Mutations in a minibinder against Acidilobus ribonuclease P protein component 4

The binder covered a mostly helical surface near the N-terminus of ribonuclease P protein component 4 from Acidilobus, where hydrophobic side chains lay among acidic and basic ones. It was a 70-residue minibinder that met this surface through its first two helices. All structures and binding effects described here were predicted by computation, and none was measured.

Target sequence: MLEDIMRLSQFSFSAAQEGDFDLSSRVNELIIRISQMTRVRLPPEIKRTYCKRCKVSLIPGVTLSVRVRSQGRQKYVVRRCLVCGYIHRMPLGRQSGGKEPAA

Starting binder sequence: DFAKKIIELVLELLEKLGKDHPDIVVDVFIESYEEVKKRNKKKKFDEKERIKVFEEIFQINLDRFLRKNQ

Predicted complex (target, then binder):
């Protein structure tokens, strides 16, 4: 079951690489549907491969823009879907003079 | 339009078989898509032709996989 989901995820990624964003999105929607029907939870590594809004496979430089931004002392990874414009911001850590990892 | 039509066929099959045989649905989809893509490299199809060819190959592959798993 998970193997079949991974095969579809690779298929969707390849479709997006070839520029077929519509097919990529629809296959990722198919993956979600299979997960629901079989009650198999999608691994985070699969969920991160597609846009939460339009479901296109996210490929840096093709369908995905990734930037690091600072807001005050906080750093964020800003992930933008270049197909639909959806933006996801993830905290990365504090900038300058901020906390180092417990080193 | 092609992506929409072929995924609609796949979803219909998933509704019928998905609980018991999602692997068959995935196999039939991927194999059928790859065959259409191969033929399209040799003879470029318009959109309506691609849909028709996919539907035919999809049914042939479905029949084959169902017999194989009986």
């Amino acid at each position: 079951m998970l193997e079949d989901i991974m095969r579809l995820s690779q298929f969707s990624f390849s479709a997006a690489q070839e520029g077929d964003f519509d097919l990529s999105s629809r296959v990722n929607e198919l993956i979600i549907r299979i997960s629901q029907m079989t009650r198999v939870r999608l691994p985070p590594e699969i969920k991160r491969t597609y846009c939460k809004r339009c479901k296109v496979s996210l490929i840096p430089g093709v369908t995905l823009s990734v930037r690091v931004r600072s807001q005050g002392r906080q750093k964020y990874v800003v992930r933008r879907c270049l197909v639909c414009g959806y933006i996801h911001r993830m905290p990365l850590g504090r900038q300058s003079g901020g906390k180092e990892p417990a080193a | 339009d092609f992506a929409k039509k072929i995924i609609e066929l796949v979803l219909e099959l998933l509704e019928k078989l998905g609980k018991d045989h999602p692997d068959i649905v995935v196999d039939v989809f991927i194999e059928s898509y790859e065959e259409v893509k191969k033929r399209n490299k040799k003879k470029k199809f318009d959109e309506k032709e691609r849909i028709k060819v996919f539907e035919e190959i999809f049914q042939i592959n479905l029949d084959r996989f169902l017999r194989k798993n009986q």

In the starting model, helix 1 of the binder ran along target residues Asp22, Leu23, Arg26, Leu30, Arg33, Ile34 and Met37. Helix 2 covered target Met1, Asp4, Arg7, Leu8, Phe11, Glu18, Leu23 and Val27. Each mutant was made from, and compared with, the best design up to that point, called the reference. All mutations were in the binder.

Mutant 1. Glu15Lys reversed the charge of a helix 1 residue that formed a salt bridge with target Arg33. Were the binder to take on this mutation, the predicted result would be a large loss of binding. Lys15 made no steady contact with the target, and binder Ala3 lost its packing on target Asp22. The missing salt bridge may have contributed, although the more distant change left the cause uncertain.

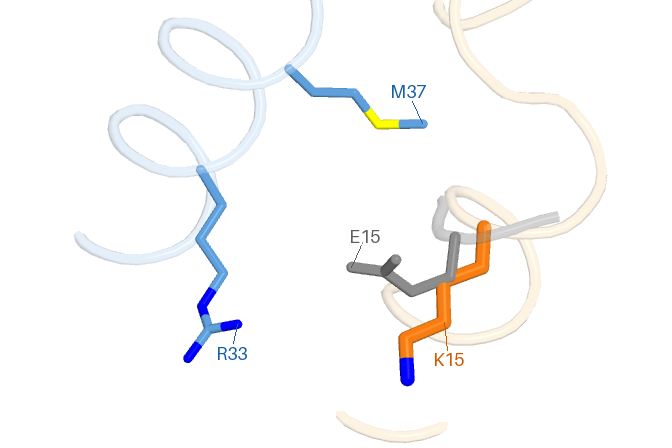
Glu15Lys beside target Arg33 and Met37, with the old side chain in gray, the new one in orange and target residues in blue. Only one of the repeated predictions is pictured each time, with dashes for its possible hydrogen bonds; the description keeps to bonds found in a majority of the models.

Mutant 2. Tyr33Asp replaced a helix 2 ring that rested on target Phe11 and Leu23. Relative to the reference, the mutant was predicted to bind far worse. It could not be placed on the target with confidence, so its contacts were unknown. A short, charged side chain was presumably a poor cover for two hydrophobic residues.

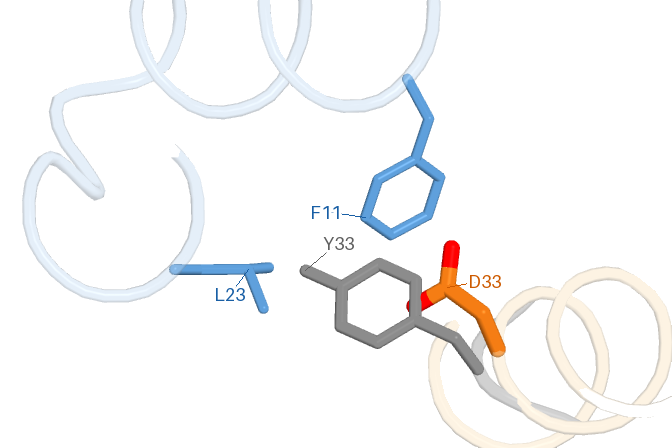
Tyr33Asp, laid onto the reference pose, with target Phe11 and Leu23.

Mutant 3. Glu15Asp shortened the acidic partner of target Arg33 by one methylene group. This mutant was expected to bind about as well as the reference, and it was not adopted. Asp15 kept the salt bridge, suggesting that the flexible arginine could reach a carboxylate at either length.

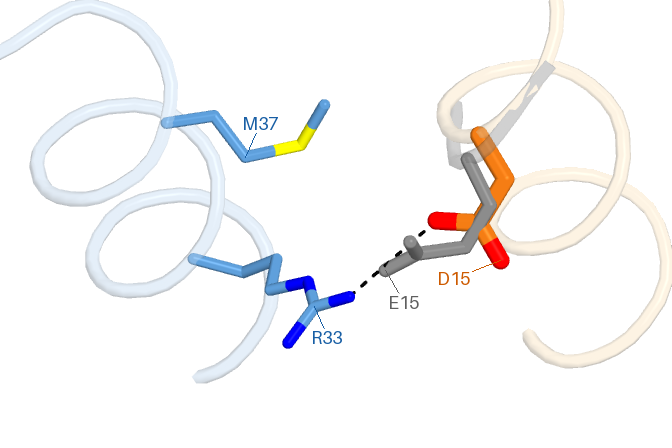
Glu15Asp with target Arg33 and Met37.

Mutant 4. Tyr33Phe removed the hydroxyl from the ring lying against target Phe11 and Leu23. The prediction: a much worse binder. Phe33 still touched both residues, and the binder gained contacts from Pro22 to target Thr38 and from Ile30 to target Leu8. These contacts did not explain the loss. The polar end of tyrosine may have suited this location, although no hydrogen bond partner was identified.

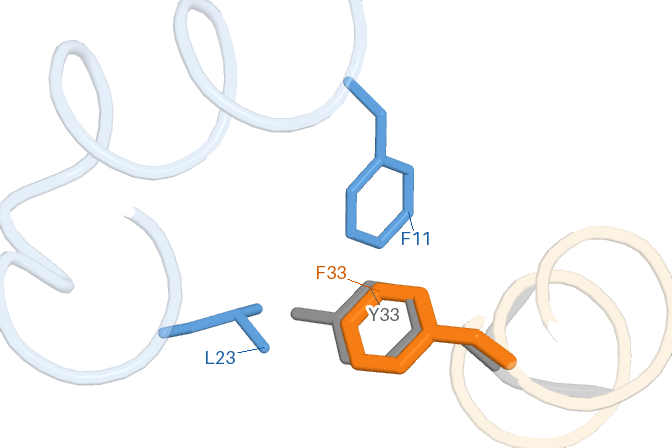
Tyr33Phe with target Phe11 and Leu23.

Mutant 5. Phe29Val put a small, branched side chain in place of a helix 2 ring that contacted target Leu8, Phe11 and Val27. After this mutation, the modelled binder held the target far more loosely than the reference did. No reliable bound arrangement emerged. Valine was probably too short to span the three hydrophobic residues, and it also favors helices less than phenylalanine does.

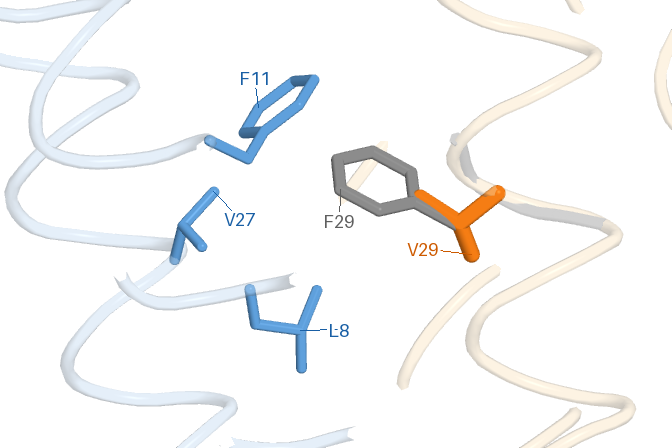
Phe29Val, superimposed on the reference pose, with target Leu8, Phe11 and Val27.

Mutant 6. Ile30Leu moved the branch point of a helix 2 side chain that lay against target Arg7. The predicted effect on binding was negligible, and Ile30 was retained. Leu30 of the binder reached target Leu8 and Phe11 as well as Arg7. The position apparently accepted either isomer, and the wider contact brought no evident benefit.

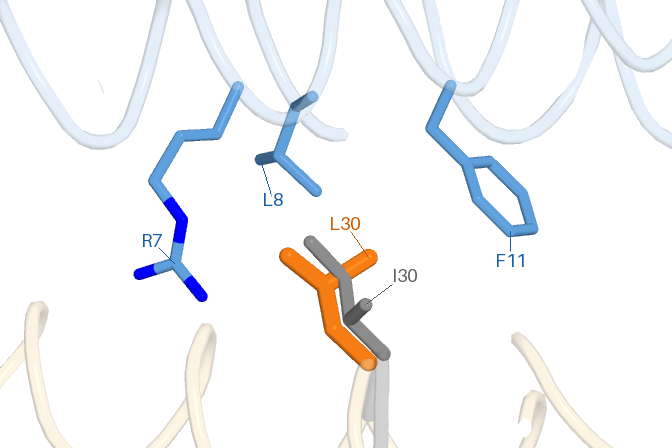
Ile30Leu with target Arg7, Leu8 and Phe11.

Mutant 7. Val26Ile added a carbon to a helix 2 residue nestled against target Asp4 and Leu8. Were it adopted, the expected result would be a loss of binding. Ile26 kept both contacts and reached target Ile34, while binder Pro22 met target Thr38 and binder Ile30 met target Leu8. The added contacts did not account for the decline, although the larger side chain may have disturbed an already close fit.

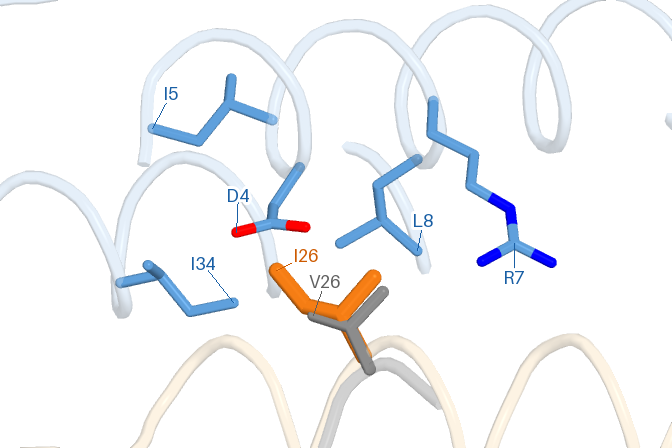
Val26Ile with target Asp4, Ile5, Arg7, Leu8 and Ile34.

Mutant 8. Phe29Met exchanged the ring on target Leu8, Phe11 and Val27 for a flexible hydrophobic chain. Compared with the reference, its predicted binding was weaker. Met29 touched the same three residues, so the difference probably lay in the quality of the packing. A flat, rigid ring may have filled the space better and lost less conformational freedom on binding.

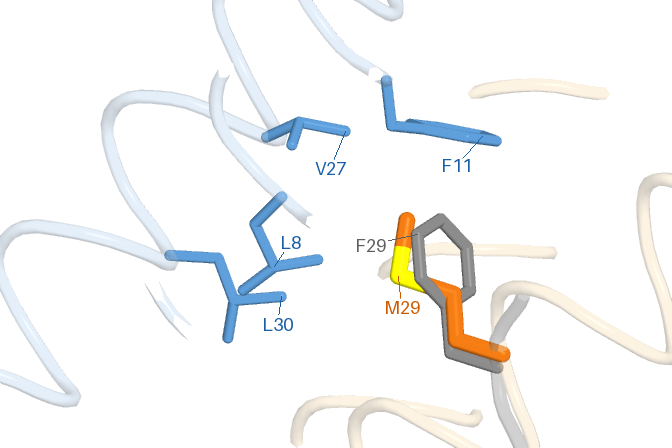
Phe29Met with target Leu8, Phe11, Val27 and Leu30.

Mutant 9. Ala3Asp introduced a negative charge early in helix 1, where alanine sat against target Asp22 and Leu23. The mutant bound the target far worse in the prediction. Asp3 still touched Leu23, but its carboxylate lay close to those of target Asp20 and Asp22. Repulsion from this acidic patch was the likely cause.

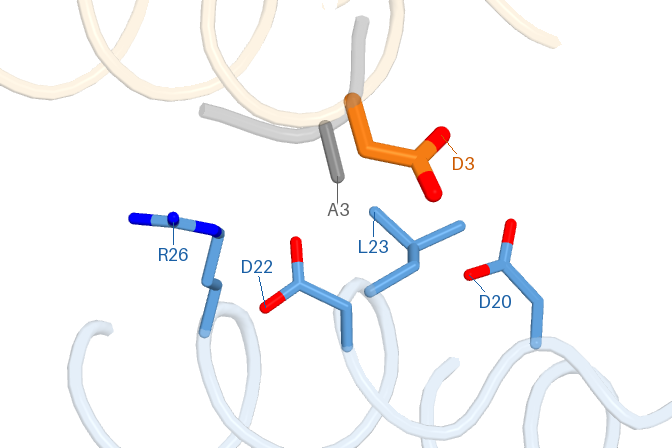
Ala3Asp with target Asp20, Asp22, Leu23 and Arg26.

Mutant 10. Lys4Trp placed a bulky aromatic group on helix 1, where lysine ran alongside target Arg26. The computed outcome: a much weaker binder. Trp4 also lay against Arg26, and binder Ile30 gained a contact with target Leu8. Tryptophan often pairs well with arginine, and the contacts offered no explanation for the loss. The flexibility of lysine, or its charge near the target's acidic patch, may have mattered.

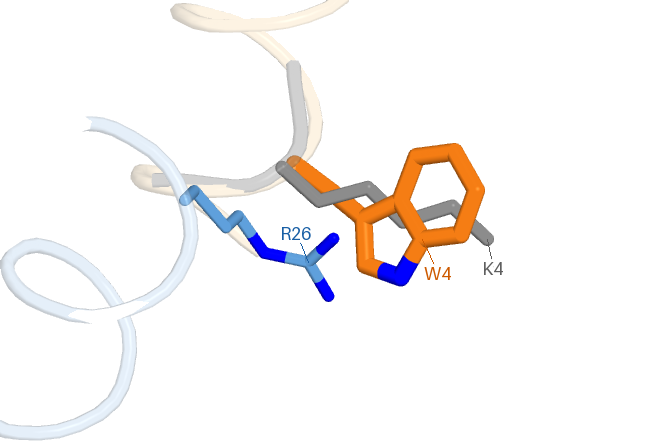
Lys4Trp with target Arg26.

Mutant 11. Val26Asn substituted a polar amide for the hydrophobic side chain touching target Asp4 and Leu8. After the exchange, the binder was predicted to hold the target much less tightly, and its position on the target was uncertain. An amide pressed against leucine would give up water without gaining hydrogen bonds from it. Together with Val26Ile, this suggested a preference for a compact, nonpolar residue.

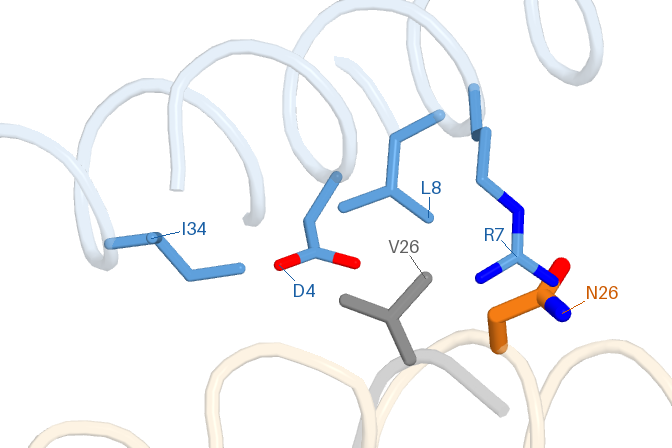
Val26Asn, laid onto the reference pose, with target Asp4, Arg7, Leu8 and Ile34.

Mutant 12. Asp27Trp replaced the helix 2 carboxylate that formed a salt bridge with target Arg7. The prediction was for reduced binding. Trp27 packed against Arg7, but that contact apparently did not make up for the lost charge pairing.

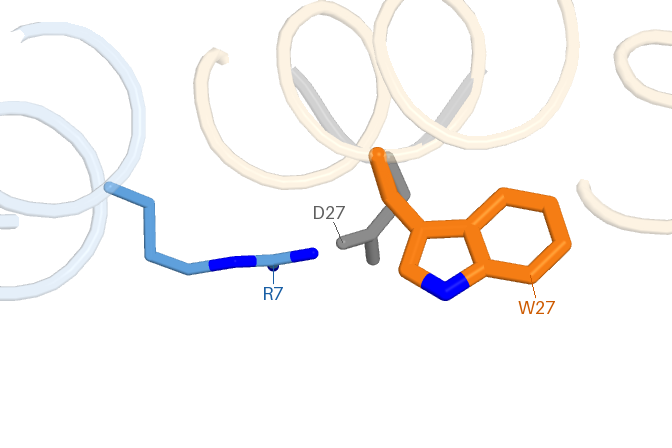
Asp27Trp with target Arg7.

Mutant 13. Phe29Tyr added a hydroxyl to the ring contacting target Leu8, Phe11 and Val27. Were the binder to carry it, a large drop in binding would be expected. The modelling gave no trustworthy placement for this mutant. The hydroxyl may have lacked room or a polar partner among these hydrophobic residues. Valine, methionine and tyrosine thus all fell short of phenylalanine.

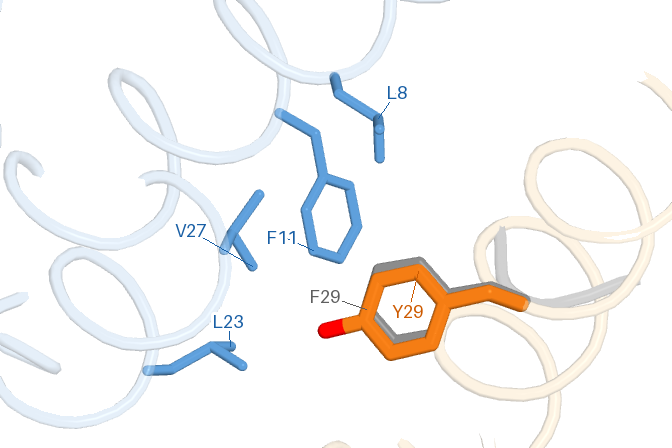
Phe29Tyr with target Leu8, Phe11, Leu23 and Val27.

Mutant 14. Gly18Ser added a side chain in the loop between helices 1 and 2, where glycine only grazed target Met37 and Thr38. Relative to the reference, the mutant was predicted to bind worse. Ser18 had no persistent contact with the target. Glycine allows backbone angles that are unfavorable for other residues, so the cost may have come from the shape of the loop.

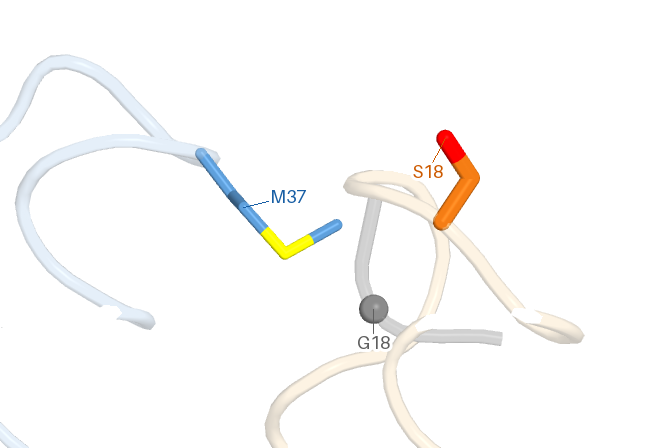
Gly18Ser with target Met37.

Mutant 15. Tyr33Trp enlarged the aromatic group resting on target Phe11 and Leu23. This mutant was expected to bind far worse than the reference. Trp33 kept both contacts, and, as with Tyr33Phe, binder Pro22 reached target Thr38 and binder Ile30 reached target Leu8. The shared changes suggested a small shift in how helix 2 sat, but did not establish the cause of the loss.

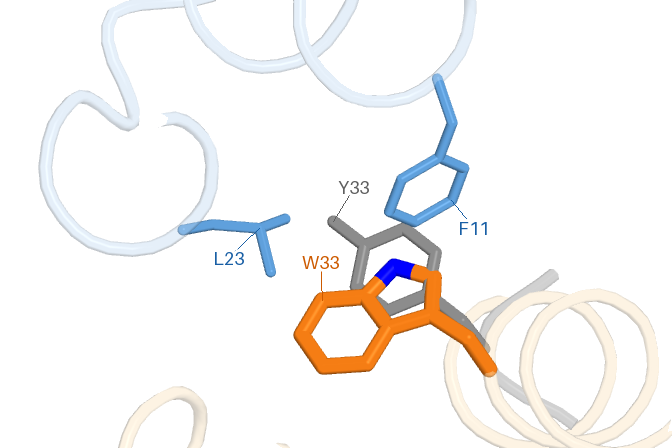
Tyr33Trp with target Phe11 and Leu23.

Mutant 16. Asp1Ser removed the acidic side chain from the binder's N-terminal residue, which had no steady contact with the target. The prediction: a better binder, which became the new reference. Ser1 formed a hydrogen bond to target Asp22. The gain plausibly came from that bond and from removing a negative charge near the acidic patch, in keeping with the effect of Ala3Asp.

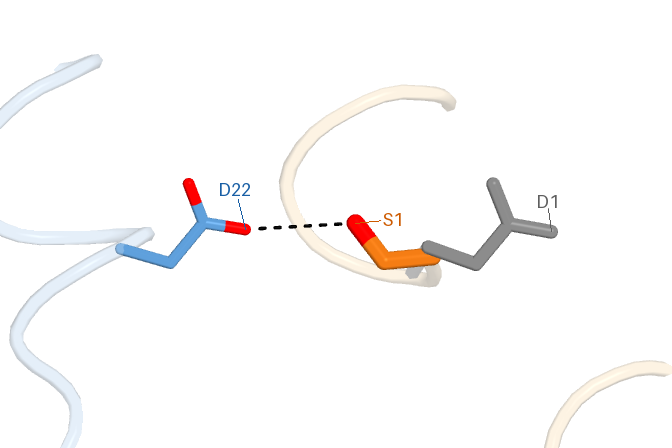
Asp1Ser with target Asp22.

Mutant 17. Glu15Lys was made again, now in the reference carrying Ser1, where Glu15 still formed its salt bridge with target Arg33. After the mutation, the modelled binder held the target about as tightly as the reference, and Glu15 was retained. Lys15 lay near the like charge of Arg33, so the local contacts did not explain this tolerance. Unlike in mutant 1, binder Ala3 stayed on target Asp22, perhaps because Ser1 secured that end of the helix. The value of the salt bridge evidently depended on the rest of the design.

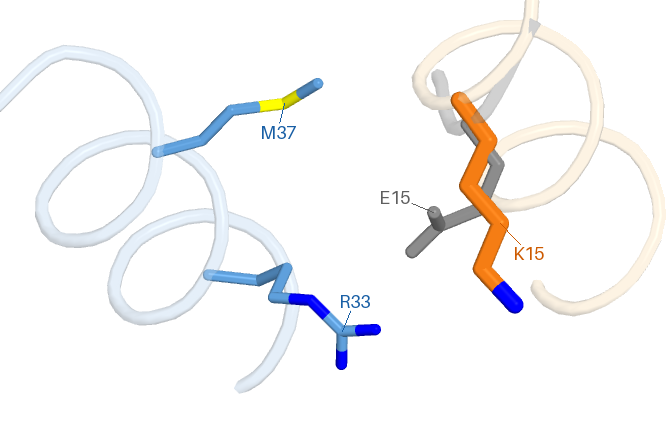
Glu15Lys in the Ser1 binder, with target Arg33 and Met37.

Mutant 18. Pro22Leu changed a residue at the start of helix 2 that touched target Met1. The predicted effect was enhanced binding, and this mutant became the reference, with Ser1 carried forward. Leu22 contacted target Met1, Asp4 and Ile34. Binder Leu11 gained a contact with target Leu30, and binder Val26 exchanged target Asp4 for Arg7. The longer hydrophobic side chain probably filled space between Met1 and Ile34 that proline could not reach, although the accompanying adjustments may also have helped.

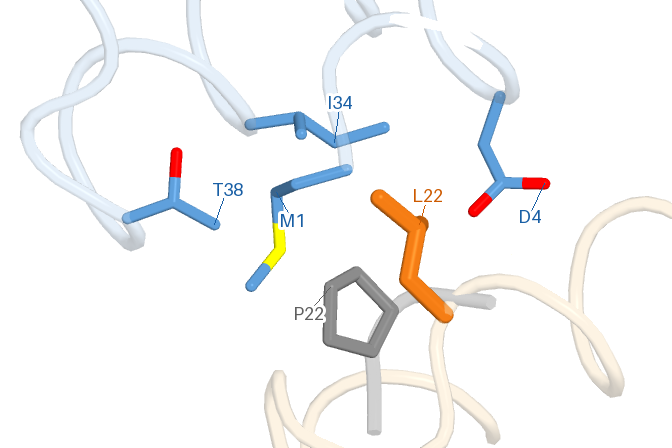
Pro22Leu with target Met1, Asp4, Ile34 and Thr38.

Mutant 19. Tyr33His put a smaller, polar ring in place of the tyrosine on target Phe11 and Leu23. Were the reference to take on this mutation, little change in binding would be expected, and it was not adopted. His33 kept the contact with Phe11 but lost Leu23, and the salt bridge from binder Glu15 to target Arg33 disappeared. A ring of modest size with a polar group may have suited the position better than phenylalanine, tryptophan or aspartate. However, only histidine was tested alongside Ser1 and Leu22, which could have made the binder more tolerant.

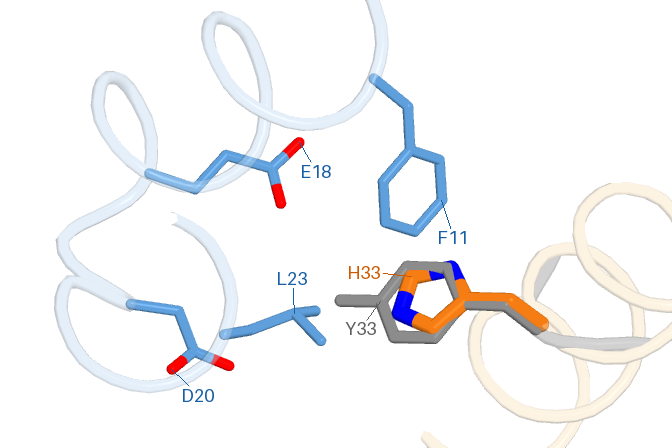
Tyr33His with target Phe11, Glu18, Asp20 and Leu23.

The best design overall was Asp1Ser/Pro22Leu. It was predicted to bind better than the starting design, and its interface was modelled with confidence.

Final binder sequence: SFAKKIIELVLELLEKLGKDHLDIVVDVFIESYEEVKKRNKKKKFDEKERIKVFEEIFQINLDRFLRKNQ

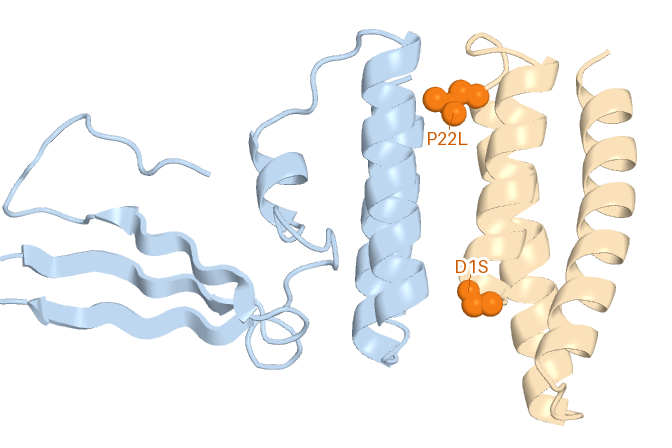
The final complex, with the target in pale blue, the binder in pale orange and the side chains that differ from the start as orange spheres.

The predictions favored a closely fitted hydrophobic center on binder helix 2. Position 29 was best served by phenylalanine against target Leu8, Phe11 and Val27, and position 26 by compact, nonpolar valine against target Leu8. Position 33 favored tyrosine on target Phe11 and Leu23, with histidine comparable in the final background. Leucine was preferred to proline at position 22, where it reached target Met1 and Ile34, while position 30 accepted isoleucine or leucine. Binder Ile7, Leu11 and Leu14 extended the hydrophobic contact along helix 1 but were not varied.

Around this center, the predictions favored serine at binder position 1 as a hydrogen bond partner for target Asp22, alanine at 3, lysine at 4 and glycine in the loop at 18. An acid at position 27 suited target Arg7. An acid at 15 was the safer choice opposite target Arg33, although it appeared dispensable once Ser1 was present. The salt bridge from binder Lys37 to target Glu18 remained in the final design but was untested. The features to avoid were negative charge near target Asp20 and Asp22, polar groups at binder positions 26 and 29, and tryptophan at 4, 27 or 33. Extra contacts alone were an unreliable guide, since several mutants gained them and were still predicted to bind worse.